The target is a bacterial protein of the tautomerase family, possibly a single domain of it, and the binder is a nanobody (VHH).

Target sequence: MPTAAIEIRRKYSREEETALIDAVQAAMIAALKVPHCTTMIRLFVHEPHRFVGPPDKGDQYTLVSIDCFIGRSVETKRALYQAIVQNLGLCGVPADHIKVVMREAPRENWAIRGGIPASDVALEYDVNI

Starting design: EVQLVESGGRLVRTGGSLRLSCAASGDTDSIFVMGWFRQAPGKEREVVAEILWTGDYTWHADFVKGRFTISRDNAKNTVYLQMNSLKPEDTAVYYCAAIPKGLGYTAKPHWGQGTQVTVSS

The predicted pose of the binder on its target:
Amino acid sequence: MPTAAIEIRRKYSREEETALIDAVQAAMIAALKVPHCTTMIRLFVHEPHRFVGPPDKGDQYTLVSIDCFIGRSVETKRALYQAIVQNLGLCGVPADHIKVVMREAPRENWAIRGGIPASDVALEYDVNI
Amino acid sequence: EVQLVESGGRLVRTGGSLRLSCAASGDTDSIFVMGWFRQAPGKEREVVAEILWTGDYTWHADFVKGRFTISRDNAKNTVYLQMNSLKPEDTAVYYCAAIPKGLGYTAKPHWGQGTQVTVSS
């Protein structure tokens, strides 16, 4: 059930926005070893005055926030961050304009299938990688 | 629009091997992920394996790990499923699917017609 939010402050075309979403989703499925249907990506486009980045970063500054289950190794997290930066780089986002934040929670802190804790549901993928 | 043509399903003995093929044509640049799914009689369709259309990533369901391998031939726009150590419970209709980029409001998988795999005792 990994999810990501992409927050940007630059206007992109619909095609460009789709490329950003696809880039992050591809990084997530590859690094976390999950099928595509288990991921959710959201894109948030801010008015520039509502998204203030570091003074030395331009309008392409990008925040990627990831929520996932506890259990991934540091090696897996490192691979995920690198894949995100690489894939967004192919979309034209400079590596030094990308911040990635990961938040982990136990399975019981997630509710799915109409309010069932994820700890009560069998997963189709391995979390402990 | 993407068209998918599956081939290779047949009857094999337990322990045997089989390779399924799925040739994609049309707007193949719109593909994000290709996958193999299966549906046994009286059961829901389930994902077997997935491959990222561009890039180095594959995923296999736990019930086929070590036995099935998804692969891709970029020159032929074709995805394969190599099936080894086949068991009677692998008997199903196997479907190729193409998952489009961008997953818009109406984006749905493109499905092949399916190919029957039957594993005999």

Residues are numbered sequentially along each chain, without an antibody numbering scheme. All structures and effects on binding described here are predictions, presumably reasonable ones, and none has been measured.

The starting design sits against a target helix and the stretch that follows it. From CDR1, F32 lies along the helix over target D22, Q25, A26 and I29. In CDR2, L52 meets target A26 and I29, while Y57 covers target I29, A30 and K33 and hydrogen-bonds to the backbone of V34. Binder W59 rests on target V34 and P35. Binder E50 lies against target P35 and H36, hydrogen-bonding to both the backbone and the side chain of the histidine. From CDR3, I99 also touches target H36, K101 leans on target D22, and the backbone of G102 hydrogen-bonds to the same aspartate.

## Round 1: I99P

The CDR3 mutation I99P is predicted to be strongly deleterious. The isoleucine lies against target H36, and with proline the nanobody can no longer be placed with confidence. Proline has less reach, lacks a backbone NH and restricts the chain, so it may both give up the histidine contact and distort the base of the loop. The starting design remains the working design.

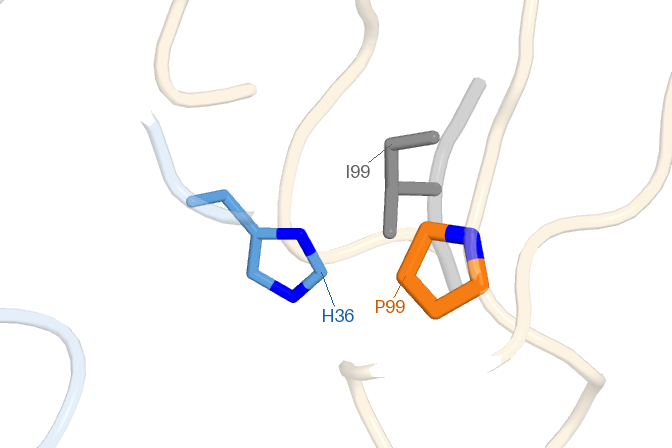
I99P beside target H36, with the old side chain in gray, the new one in orange and the target in blue. In every panel, a dashed line is a polar contact in that particular model; the text goes by what most predictions agree on, which may be fewer bonds.

## Round 2: K101R and G102A

Together, K101R and G102A in CDR3 are predicted to be neutral. Arginine keeps the lysine's contact with target D22 and adds a salt bridge to it. Alanine retains the backbone hydrogen bond to target D22, forms another to T18 and touches I21. These added contacts bring no net gain, for reasons the structure does not make clear, and the pair is not carried forward.

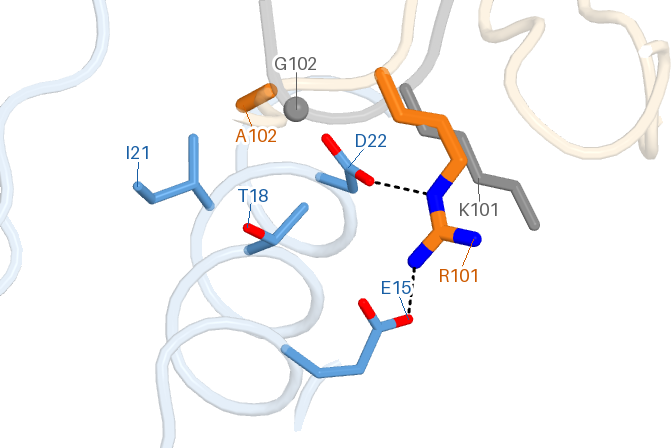
K101R and G102A with target E15, T18, I21 and D22.

## Round 3: F32L

With F32L in CDR1, the modelled interface deteriorates sharply. The phenylalanine spans target D22, Q25, A26 and I29, about two turns of helix, whereas the leucine variant has no reliable placement. Leucine is hydrophobic too, which suggests that this patch needs the breadth and flat face of a ring. F32 stays.

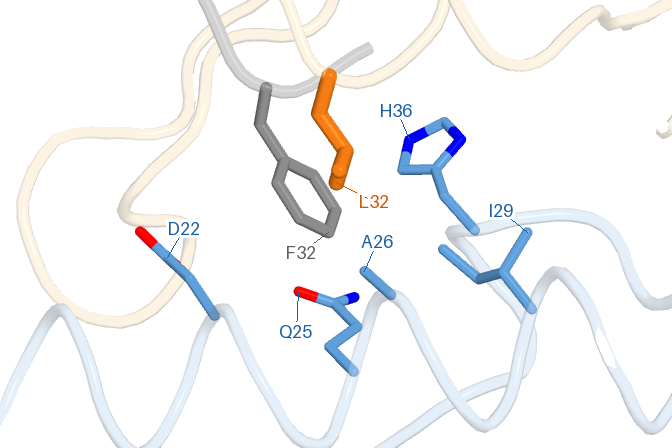
F32L among target D22, Q25, A26, I29 and H36.

## Round 4: G102A

On its own, G102A is computed to be favorable. The backbone hydrogen bond to target D22 survives, and the alanine now nestles against target T18 and I21. Next door, binder L103 gains a contact with target R14. The methyl group probably fills a small space on the helix, and it may also steady a loop that glycine leaves flexible. This variant becomes the working design.

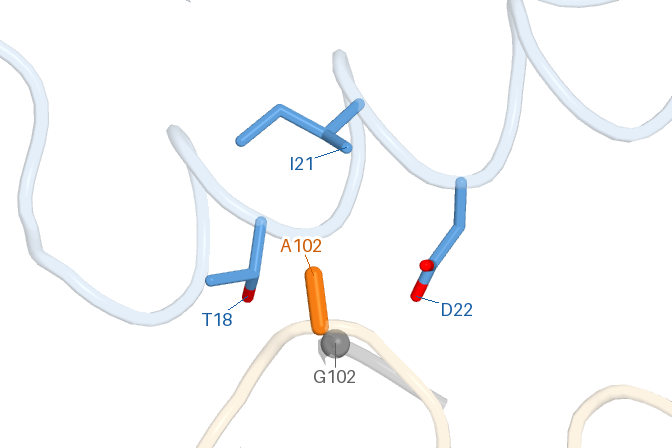
G102A next to target T18, I21 and D22.

## Round 5: F32A and A102G

Combining F32A with the reversion A102G comes out far behind in the prediction. One mutation removes the ring that covers the target helix from D22 to I29, the other removes the methyl against target T18 and I21, and no dependable complex emerges. The reversion gives up the gain of round 4, and losing the ring likely adds to the cost, though F32A is not tested alone. Neither is kept.

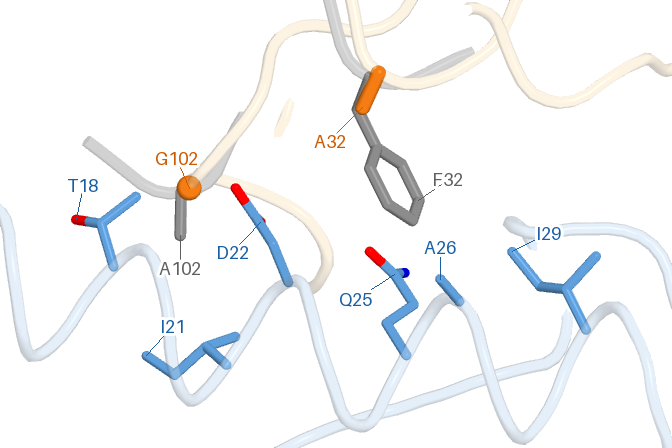
F32A and A102G along target T18, I21, D22, Q25, A26 and I29.

## Round 6: L52R and A102S

L52R in CDR2 with A102S in CDR3 is computed to be highly unfavorable. Binder L52 normally covers target A26 and I29, and A102 meets target T18 and I21. With both replaced, the nanobody's position becomes uncertain. A long, charged arginine seems a poor match for the first patch, and a serine hydroxyl may be awkward at the second, but their shares cannot be separated. The working design is unchanged.

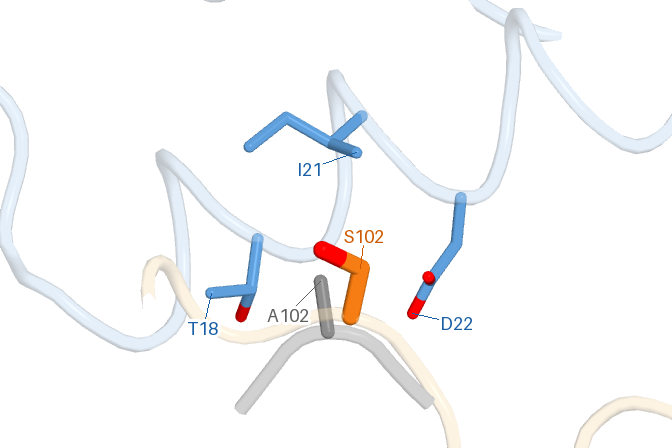
A102S near target T18, I21 and D22, with the variant superimposed on the earlier design's pose.

## Round 7: I99L

The modelled interface deteriorates severely with I99L. Isoleucine's contact with target H36 gives way to a complex too uncertain to interpret. The two side chains are equal in size, but isoleucine branches nearer the backbone. Taken with I99P, this suggests that the position depends on a particular shape, either to meet the histidine or to support CDR3. I99 is retained.

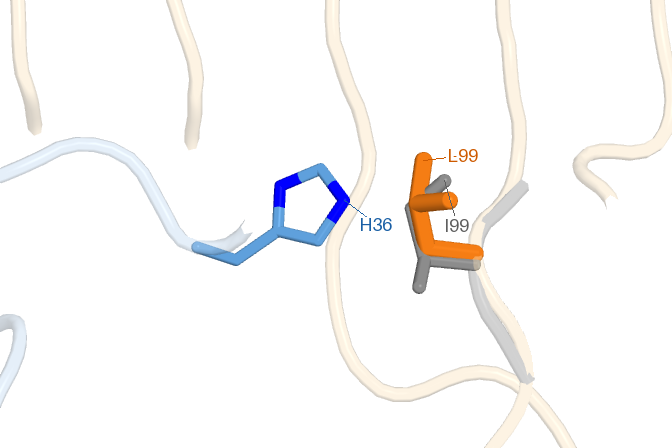
I99L alongside target H36.

## Round 8: F32A and K101R

Pairing F32A with K101R is predicted to be very deleterious. In the working design both positions touch target D22, and F32 continues across Q25, A26 and I29. The variant finds no convincing seat and is dropped. The missing ring is the likelier cause, since every variant lacking F32 so far falls far behind while K101R was part of a neutral pair.

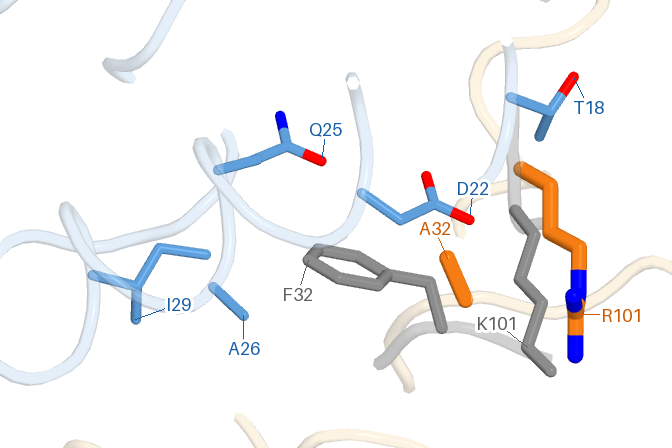
F32A and K101R with target T18, D22, Q25, A26 and I29.

## Round 9: Y57D

Y57D in CDR2 comes out behind in the prediction. In the working design, the tyrosine lies over target I29, A30 and K33 and hydrogen-bonds to the backbone at I29 and V34. Aspartate keeps the A30 contact and forms a salt bridge with target K33, but loses the hydrogen bonds and the packing against I29. A charge pair that competes with water apparently does not repay those losses, and Y57D is set aside.

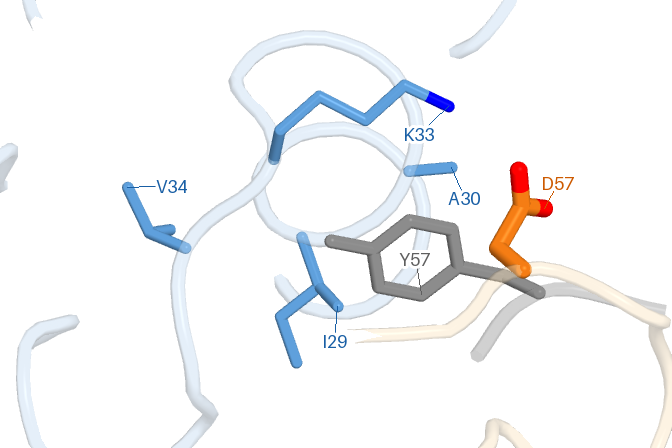
Y57D facing target I29, A30, K33 and V34.

## Round 10: V33N and E50I

V33N in CDR1 together with E50I in CDR2 is computed to be strongly unfavorable. Binder V33 only grazes target I29 and H36, whereas E50 sits against target P35 and H36 and hydrogen-bonds to the latter. The variant cannot be positioned reliably. An isoleucine side chain cannot form those bonds, which is a plausible cause, although a polar asparagine beside binder F32 could also contribute. Both mutations are discarded.

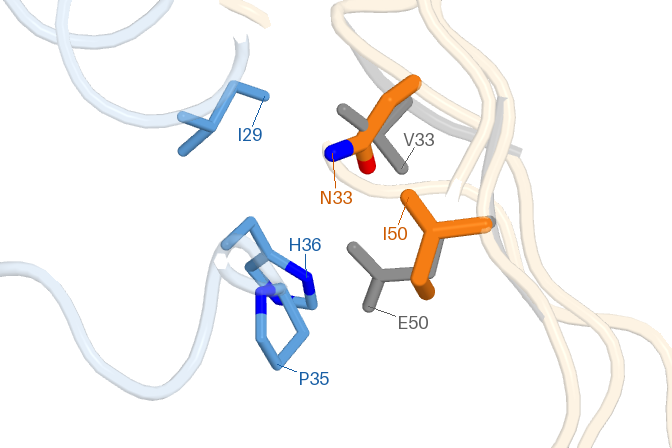
V33N and E50I near target I29, P35 and H36, with the variant overlaid on the earlier design's pose.

## Round 11: E50K and Y57F

With E50K and Y57F, both in CDR2, the design comes out far behind in the prediction. Lysine reverses the charge of the group that hydrogen-bonds to target H36, and phenylalanine lacks the hydroxyl with which tyrosine can reach the target backbone at I29 and V34. No trustworthy arrangement remains to inspect, so either change or both may be responsible. The working design stands.

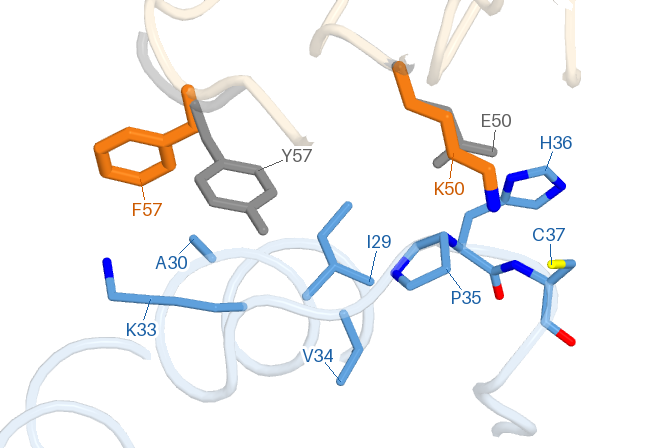
E50K and Y57F, placed on the earlier design's pose, with target I29, A30, K33, V34, P35, H36 and C37.

## Round 12: Y57L

The single mutation Y57L is predicted to be highly deleterious. Leucine offers neither the flat ring that covers target I29, A30 and K33 nor a hydroxyl for the target backbone, and the complex becomes ill defined. Aspartate also loses the hydrogen bonds yet costs less, so they are unlikely to be the whole explanation. Leucine's branched bulk may fit poorly here, with no salt bridge to compensate. It is not adopted.

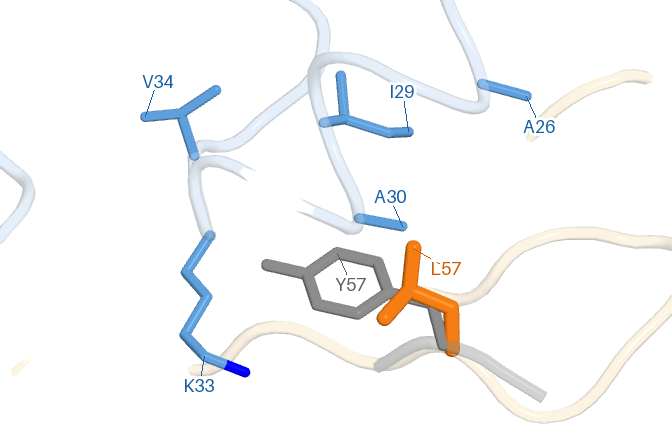
Y57L, superimposed on the earlier design's pose, among target A26, I29, A30, K33 and V34.

## Round 13: Y57A and L103G

With Y57A in CDR2 and L103G in CDR3, the modelled interface improves. Of the tyrosine's contacts, alanine keeps only target A30. Binder L103 lies against target R14, E15 and T18 in the working design, while the glycine merely brushes T18.

Both positions lose contacts, so contacts alone do not explain the gain. Smaller side chains may let the rest of the nanobody settle more comfortably, or one mutation may outweigh a cost of the other. Neither can be credited alone, and both join G102A in the working design.

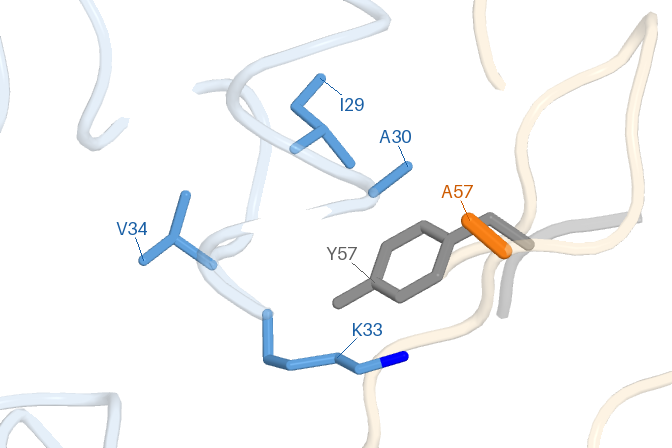
Y57A with target I29, A30, K33 and V34.

## Round 14: L52D

L52D is computed to be very unfavorable. Leucine covers the nonpolar side chains of target A26 and I29, and with aspartate the nanobody has no well-defined position. Burying a carboxylate there would strip away its water without supplying a partner. The arginine variant of round 6 is consistent with this patch disfavoring either charge, although it carries a second mutation. L52 stays.

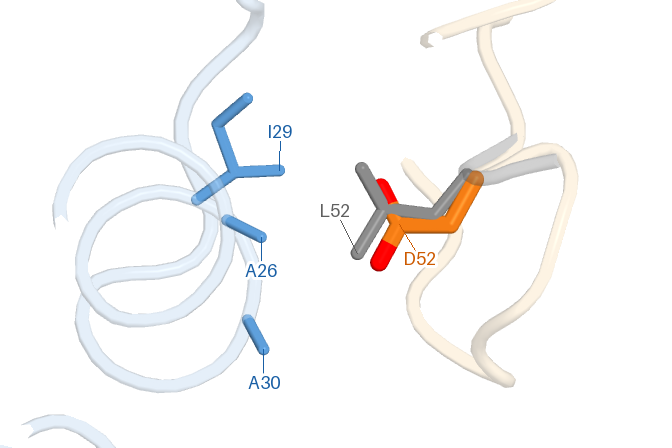
L52D opposite target A26, I29 and A30, with the variant set onto the earlier design's pose.

## Round 15: K101R

Tested alone, K101R is predicted to be neutral. As in round 2, arginine keeps the contact with target D22 and adds a salt bridge. Lysine already puts a positive charge near that aspartate, which may be why the more direct pairing adds so little. The working design keeps K101.

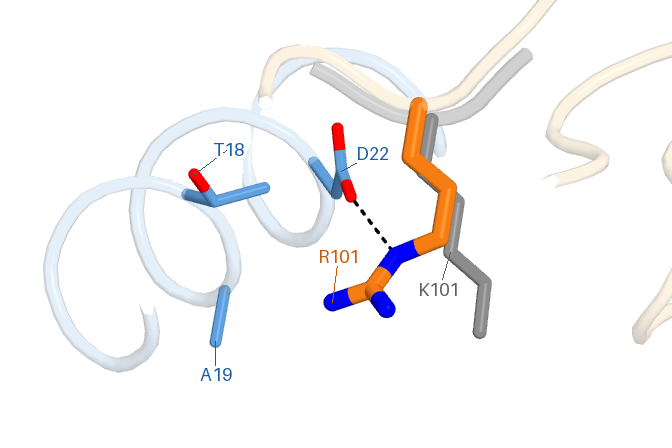
K101R beside target T18, A19 and D22.

## Round 16: G104S

G104S in CDR3 comes out level in the prediction. The glycine makes only glancing contact with target R14, and the serine has no consistent contact with the target. The position seems to lie at the rim of the interface, where a small polar side chain makes little difference. The mutation is not carried forward.

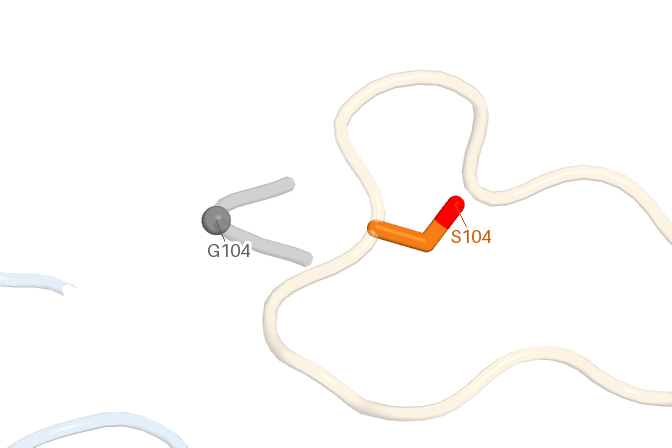
G104S, with the old binder overlaid on the new pose and no target residue near enough to draw.

## Round 17: A57F and A102I

Under A57F and A102I, the modelled interface deteriorates greatly. Binder A57 touches target A30, while A102 fits against target T18 and I21 and hydrogen-bonds through its backbone to D22. Enlarging both leaves no credible placement. Isoleucine may overfill a space suited to a methyl group, and phenylalanine restores bulk without tyrosine's hydroxyl, but the round isolates neither effect. Both alanines remain.

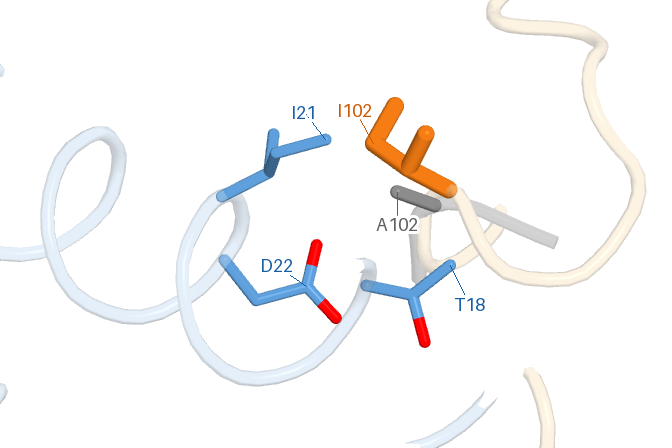
A102I against target T18, I21 and D22.

## Round 18: A107G

The CDR3 mutation A107G is predicted to be beneficial. Neither residue makes a lasting contact with the target, so direct interactions do not account for the result. Glycine allows backbone angles that alanine disfavors and might help the loop present its contacting residues. A107G enters the working design.

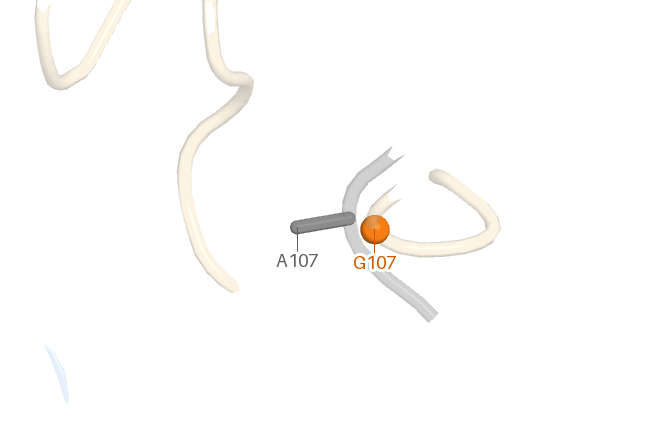
A107G, with no target residue close enough to be shown.

## The resulting design

The best design overall carries Y57A, G102A, L103G and A107G: EVQLVESGGRLVRTGGSLRLSCAASGDTDSIFVMGWFRQAPGKEREVVAEILWTGDATWHADFVKGRFTISRDNAKNTVYLQMNSLKPEDTAVYYCAAIPKAGGYTGKPHWGQGTQVTVSS

It comes out far ahead of the start in the prediction, and its interface is modelled with moderate confidence. Binder F32, E50, L52, I99 and K101 keep their original contacts. W59 still rests on target V34 and P35, and now also touches target E124 and hydrogen-bonds to its backbone.

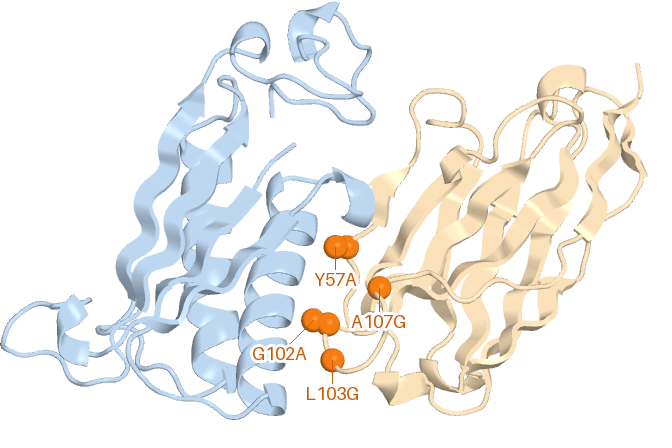
The whole final complex, with the target in pale blue, the binder in pale orange and the side chains that differ from the start as orange spheres.

## What the target wants from a binder

The predictions favor closely fitted hydrophobic side chains at the center of the interface: phenylalanine at binder position 32 along the helix from target D22 to I29, leucine at 52 over target A26 and I29, and isoleucine at 99 against target H36. Glutamate at 50 supplies hydrogen bonds to that histidine and appears worth keeping, although it is only changed alongside other mutations. Binder W59 covers target V34 and P35 but is never varied.

Around this center, the predictions favor small residues. Alanine at binder position 102 adds packing against target T18 and I21 while preserving the backbone bond to D22. Glycine is preferred at 107, and alanine at 57 with glycine at 103 is favored as a pair. Lysine and arginine serve about equally at 101, as do glycine and serine at 104.

The changes to avoid are a charge at binder position 52, leucine or aspartate at 57, proline at 99, and even the mild-looking swaps to leucine at 32 and 99. Residues larger than alanine at 102 deserve caution, though that evidence comes only from paired mutations. New salt bridges to target D22 or K33 bring no net predicted gain in these variants, so shape appears a better guide on this surface than added charge pairing.